The target was a DUF4314 domain-containing protein.

Target sequence: MYFPDRKIVERVKEQYPEGSRVELIHMEDPYRIEMTAGLKGTVTSVDDTGTIHVHWDNGCCLGVVYGEDSCKKLDTVKVICYNDEETWDSRDDAMEFYLKAMASSEGSEQSRYAKIVSELAMGKAVCTDSEE

Starting binder sequence: QSEPARFHDAVFAFLAANPELLLDNDAALAVIMRGYNAEMRKIDPGGRLFPTYDTVDEFRRAVRAWARQQ

Here is the predicted structure of the unmutated complex.
């Protein structure tokens, strides 16, 4: 069995801090049929072998083993609208929602949703409905 | 006016009013295009009334053509 060197492990630890949202790409465990591509989870730790420990949304706590399994870090985005903060796993999902909200509203309400649409499009990590 | 038409016109009017997103930033326009496509597929299944777009160039051209008719 091959473990990645310390520099690679430290890079993995930097990329996947505790609380990171991830999506499963591939799991090399044939006995876990509920571990399918697209499953989402929250990183709990990265150990010294480079394994990313994840609490998956289906309840499983299986790790992503370096060189055997794979996942990707989700492009999470925070949206603050009407003083309500919400975290989205997908910028595209947030964009779809706020385009719909913009299209179904008028006046100042529409302007607030349009501001969020603009901020989502510009790639901001925190998108707000106010200028200031 | 139908739900797909209201959605289409609202998104296209927004982009026409924001040329920095429409003309100057392909990455930003791509995010908007994907959100537009996803919602339009839900409310106009099969594309009976409005197309979805595969590239930002197609999307941009459609918005600009629409804006000229307003």

All structures and binding effects here are model predictions, and experiments might show otherwise.

## Step 1: position 35

The binder received tyrosine in place of Gly35, a helical residue that only grazed target Asp92, Met95, Glu96 and Leu99. Taken alone, this variant was predicted to bind about as tightly as the running best, the starting design, and was not kept. Tyr35 hydrogen-bonded to Asp92 and packed against Met95, but contacts lost elsewhere may have offset this.

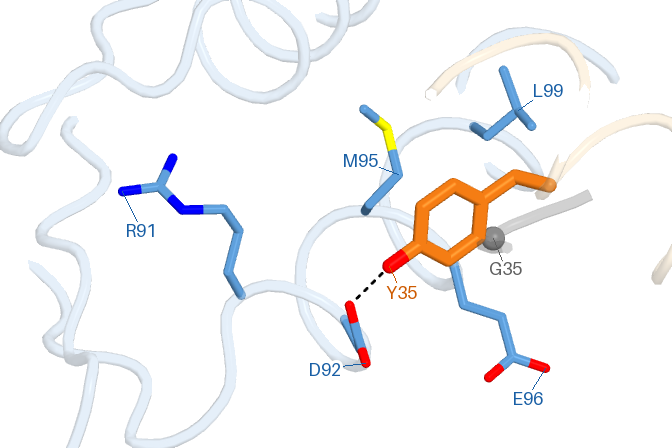
Tyrosine (orange) in place of Gly35 (gray), with target residues including Asp92 and Met95 in blue. Throughout, dashed lines are the polar contacts of just the one model drawn; only those that persist from model to model count as bonds in the text.

## Step 2: positions 28, 35 and 39

The binder took isoleucine in place of Ala28, valine in place of Gly35 and aspartate in place of Glu39. Ala28 had touched target Ala121, and Glu39 target Glu96 and Lys100. This sequence was predicted to bind far more loosely. No reliable pose emerged, though all three newcomers are poorer helix formers than alanine or glutamate.

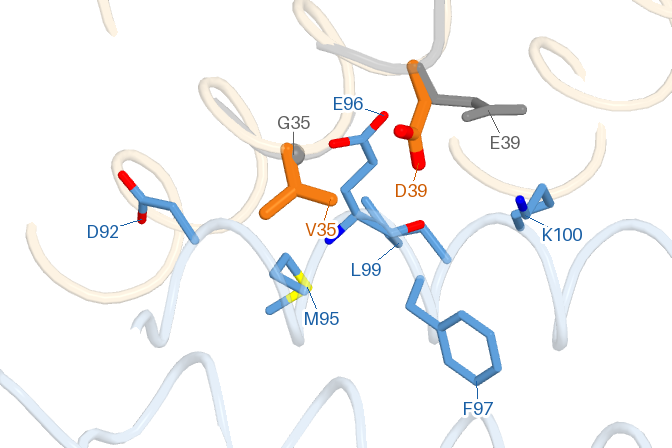
Val35 and Asp39 overlaid on the earlier pose, near target Glu96, Leu99 and Lys100.

## Step 3: positions 14, 28 and 35

Next came histidine in place of the binder's Phe14, valine in place of Ala28 and methionine in place of Gly35. Phe14 had rested against target Met102, Ala114 and Val117. The predicted outcome was a large loss. The binder could not be placed confidently; polar histidine on that hydrophobic patch was one possible cause.

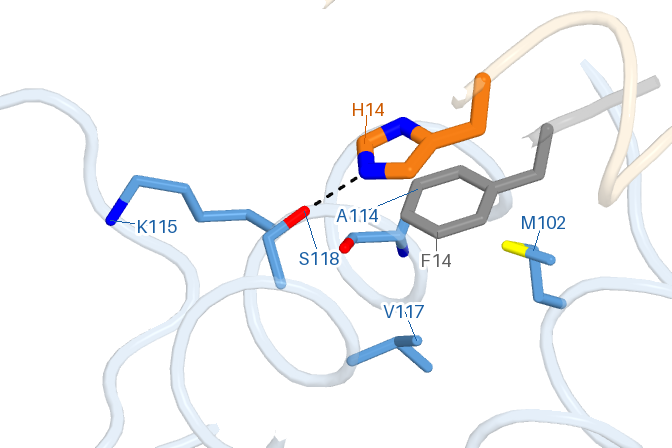
Histidine in place of Phe14, with target Met102, Ala114 and Val117.

## Step 4: positions 10, 31 and 32

The binder gained tryptophan in place of Ala10, phenylalanine in place of Val31 and tyrosine in place of Ile32. Ala10 had touched target Ala103, while Val31 and Ile32 shared target Met95 and Ala121. This form performed far worse than the running best in prediction. Its pose was uncertain, perhaps because three rings crowded the interface.

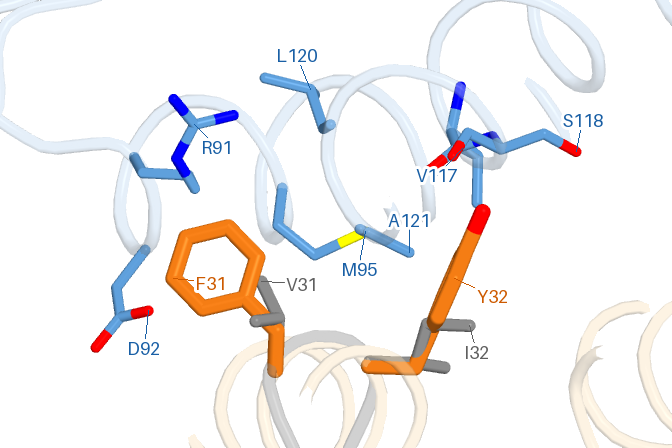
Phe31 and Tyr32 overlaid on the earlier pose, near target Met95 and Ala121.

## Step 5: position 11

This step put tryptophan in place of the binder's Val11, which had contacted target Leu99. The predicted verdict was strongly destabilizing for binding. Trp11 additionally reached target Met102 and Val117, but the binder shifted, pulling Ala10 off target Ala103 and Phe14 off Val117. The ring was probably too bulky.

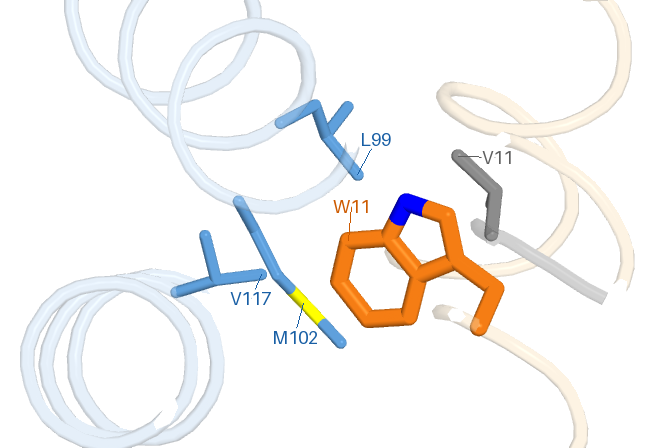
Tryptophan in place of Val11, with target Leu99, Met102 and Val117.

## Step 6: positions 32, 36 and 39

The binder received arginine in place of both Ile32 and Tyr36, and glutamine in place of Glu39. Ile32 had packed against target Leu99, which Tyr36 only brushed. With these substitutions, the target was expected to be held far more weakly. No dependable pose resulted, and burying charge against hydrophobic residues may have been costly.

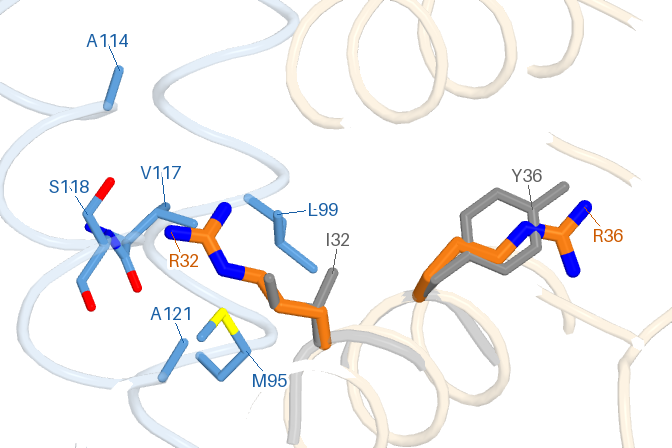
Arg32 and Arg36 overlaid on the earlier pose, near target Met95 and Leu99.

## Step 7: position 34

The substitution was tyrosine in place of the binder's Arg34, which had formed a salt bridge with target Asp92. Taken alone, this variant was predicted to bind much less tightly. Tyr34 made no lasting target contact, and several other contacts slipped, suggesting that the charge pair had anchored the helix.

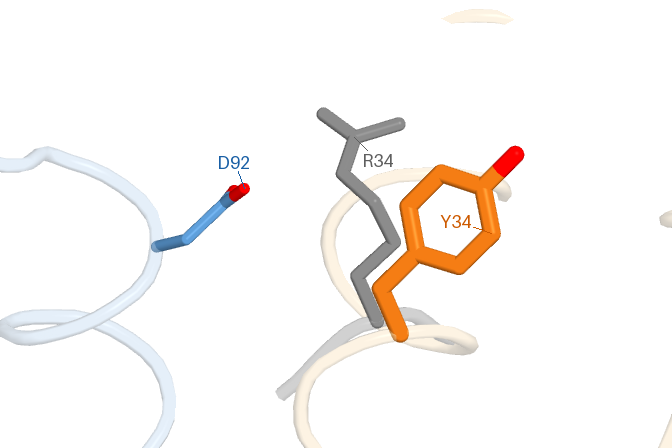
Tyrosine in place of Arg34, with target Asp92.

## Step 8: positions 21, 32 and 34

The binder took isoleucine in place of Leu21, tyrosine in place of Ile32 and alanine in place of Arg34. Leu21 had lain against target Ser118 and Met122. This sequence bound far more loosely in the model. Its placement was unresolved, but removing the Arg34 salt bridge again plausibly contributed.

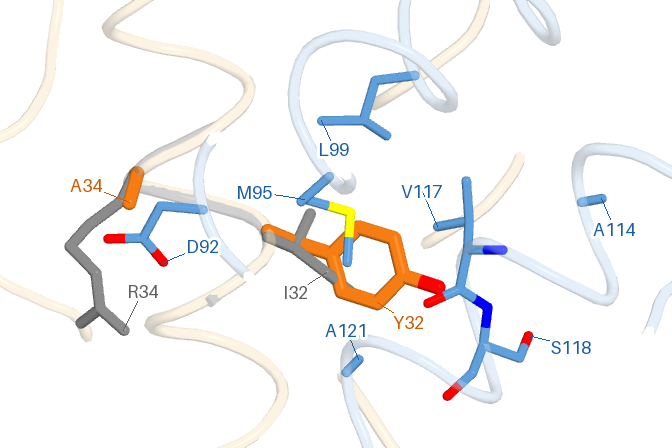
Tyr32 and Ala34 overlaid on the earlier pose, near target Asp92, Met95 and Ala121.

## Step 9: position 14

This step put leucine in place of the binder's Phe14, the neighbor of target Met102, Ala114 and Val117. The predicted outcome was an improvement, and the variant became the running best. Leu14 kept Met102 and Val117 but gave up Ala114. A smaller hydrophobic side chain may have seated more comfortably, though the contacts alone did not explain the gain.

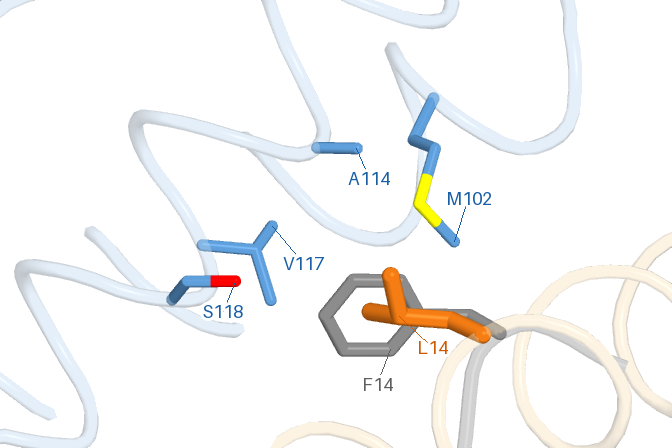
Leucine in place of Phe14, with target Met102, Ala114 and Val117.

## Step 10: positions 14, 32 and 39

The binder received valine in place of Leu14, tryptophan in place of Ile32 and lysine in place of Glu39. Ile32 had been touching target Met95 and Ala121. This form was predicted to perform far worse than the running best. In a different pose, Trp32 occupied the target's Met102 and Val117 patch while Val14 scarcely made contact, as though the large ring had displaced it.

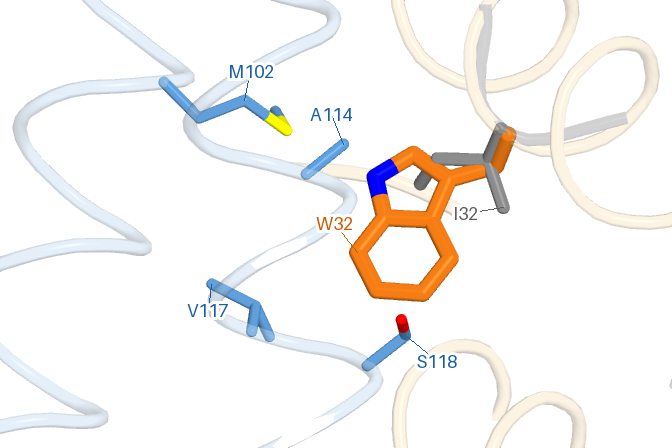
Tryptophan in place of Ile32 near target Met102 and Val117, with the old binder overlaid on the new pose.

## Step 11: positions 28, 31 and 39

The binder took isoleucine in place of Ala28, tyrosine in place of Val31 and glutamine in place of Glu39. Val31 had contacted target Arg91, Met95 and Ala121. The computed verdict was strongly destabilizing for binding. Tyr31 hydrogen-bonded to target Arg91 and Asp92, and Ile28 reached target Met122, but the binder's Ile32 and Arg34 lost packing. The added bulk may have disturbed these neighbors.

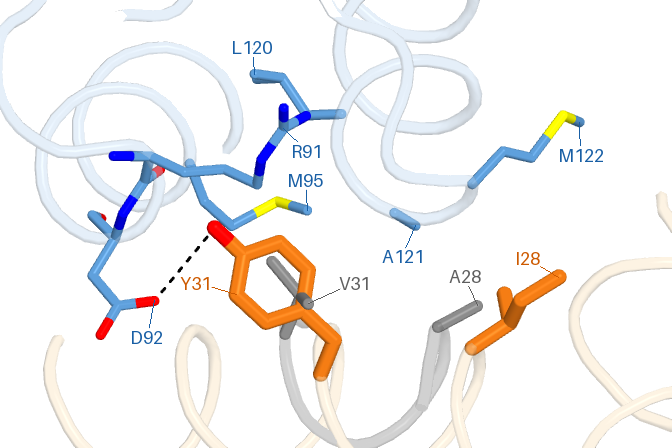
Tyr31 and Ile28, with target Arg91, Asp92, Ala121 and Met122.

## Step 12: positions 6, 27 and 38

The substitutions were valine in place of the binder's Arg6, tyrosine in place of Ala27 and serine in place of Ala38. Arg6 and Ala27 had skimmed target Ala103 and Ala121 respectively, and Ala38 had touched target Glu96. This variant was expected to hold the target far more weakly. Ser38 hydrogen-bonded to Glu96 and the other two stayed marginal, leaving the loss unexplained.

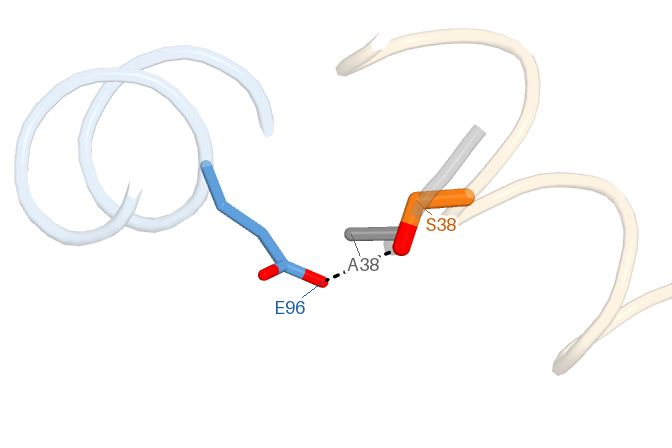
Serine in place of Ala38, with target Glu96.

## Step 13: positions 32, 36 and 39

The binder received asparagine in place of Ile32, isoleucine in place of Tyr36 and aspartate in place of Glu39, along the helix facing target Met95, Leu99 and Lys100. This variant was predicted to bind much less tightly. No trustworthy pose was found; polar asparagine probably suited Ile32's hydrophobic site poorly.

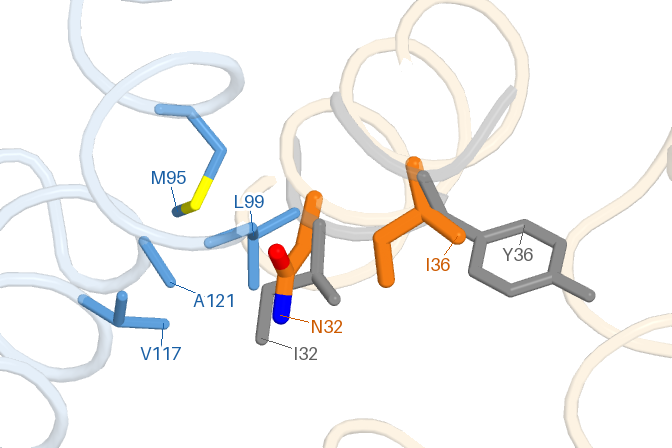
Asn32 and Ile36 overlaid on the earlier pose, near target Met95, Leu99 and Ala121.

## Step 14: position 39

This step put histidine in place of the binder's Glu39, which had touched target Lys100 close to the like-charged Glu96. The sequence bound with about unchanged tightness in prediction and was not kept. His39 packed against both residues, so relieving the repulsion apparently mattered little by itself.

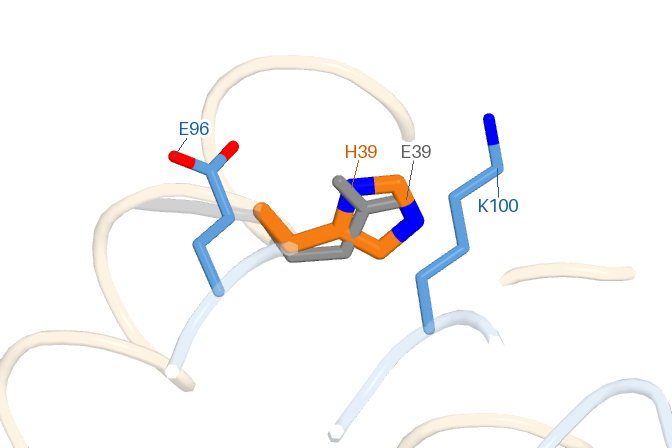
Histidine in place of Glu39, with target Glu96 and Lys100.

## Step 15: positions 14, 38 and 39

The binder took methionine in place of Leu14, asparagine in place of Ala38 and lysine in place of Glu39. These had contacted target Met102 and Val117, Glu96, and Lys100 respectively. The predicted outcome was essentially no change, and the running best stayed. Met14 kept only Met102, possibly offset by a new salt bridge between binder Glu3 and target Lys100.

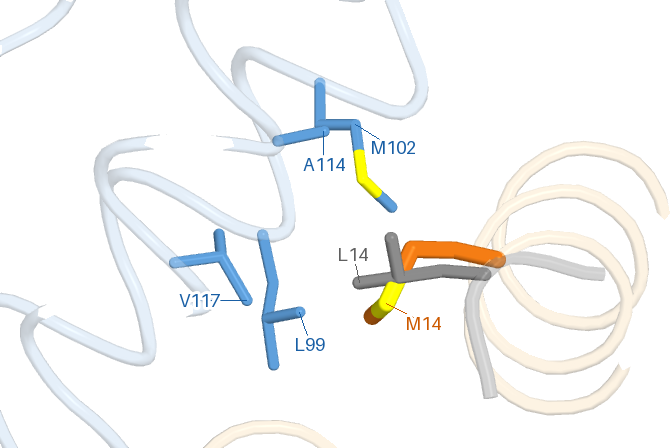
Methionine in place of Leu14, with target Met102 and Val117.

## Step 16: positions 10, 21 and 35

Next came methionine in place of the binder's Ala10, lysine in place of Leu21 and serine in place of Gly35. Ala10 had touched target Ala103, and Leu21 target Ser118 and Met122. This form performed far worse in the model. Met10 reached target Gln110, but Lys21 lost Ser118 and binder Ile32 left target Met95, suggesting poorer packing overall.

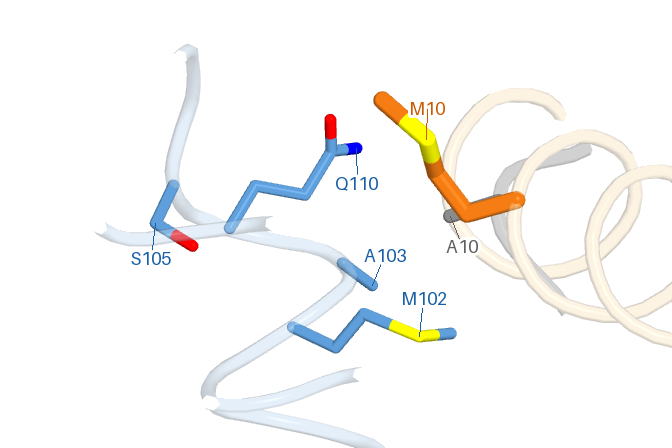
Methionine in place of Ala10, with target Ala103 and Gln110.

## Step 17: positions 31, 33 and 39

The binder received arginine in place of both Val31 and Met33, and histidine in place of Glu39. Val31 had touched target Arg91, Met95 and Ala121, while Met33 had no stable target contact. The predicted verdict was stabilizing for binding, and all three were carried forward. Arg31 hydrogen-bonded to the backbone of target Ala121 despite the nearby positive Arg91, and Arg33 stayed off the target. Since His39 alone had been neutral, that bond plausibly helped, though neither arginine was tested separately.

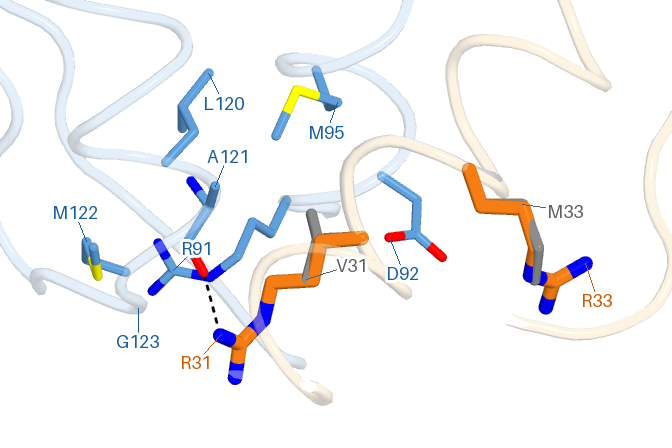
Arg31 and Arg33, with target Arg91, Met95 and Ala121.

## Step 18: positions 7, 32 and 38

The binder took tryptophan in place of Phe7, leucine in place of Ile32 and arginine in place of Ala38. Phe7 had contacted target Leu99 and Ala103, and Ile32 target Met95, Val117 and Ala121. This variant was expected to hold the target about equally tightly and was not kept. Trp7 added target Lys100, Leu32 traded Val117 for Leu99, and Arg38 paired with target Asp93. Packing lost by binder Leu21 and Arg34 may have balanced these gains.

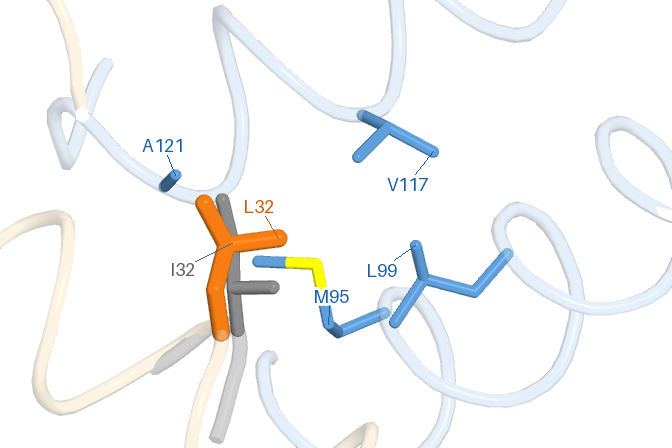
Leucine in place of Ile32, with target Met95, Leu99, Val117 and Ala121.

## What the predictions favor

The overall best design came from step 17 and carried Leu14, Arg31, Arg33 and His39. It was predicted to bind far better than the start, with a confidently modelled interface.

Final binder sequence: QSEPARFHDAVFALLAANPELLLDNDAALARIRRGYNAHMRKIDPGGRLFPTYDTVDEFRRAVRAWARQQ

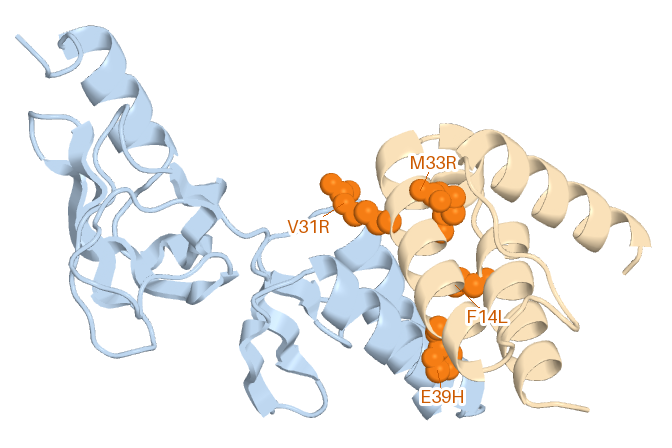
The final complex, with the target pale blue, the binder pale orange and side chains differing from the start as orange spheres.

The predictions favored moderately sized hydrophobic side chains against the target's helices: binder Val11 on Leu99, Leu14 on Met102 and Val117, Leu21 on Ser118 and Met122, and Ile32 on Met95, Val117 and Ala121. Binder Phe7 covered target Leu99 and Ala103, with small alanines at 10 and 28 facing target Ala103 and Ala121.

Around this patch, they favored positive binder residues: Arg34 paired with target Asp92, Lys42 with target Glu96 and, less certainly, Arg31 bonded to the target's Ala121 backbone. Binder position 39 tolerated histidine, and position 35 even tyrosine.

The clearest things to avoid were tryptophan at binder position 11 and losing Arg34. Aromatic residues at 31 or 32, and polar ones at 14, 21 or 32, also fared badly, though only alongside other substitutions. Extra contacts often brought no predicted benefit when existing packing was lost.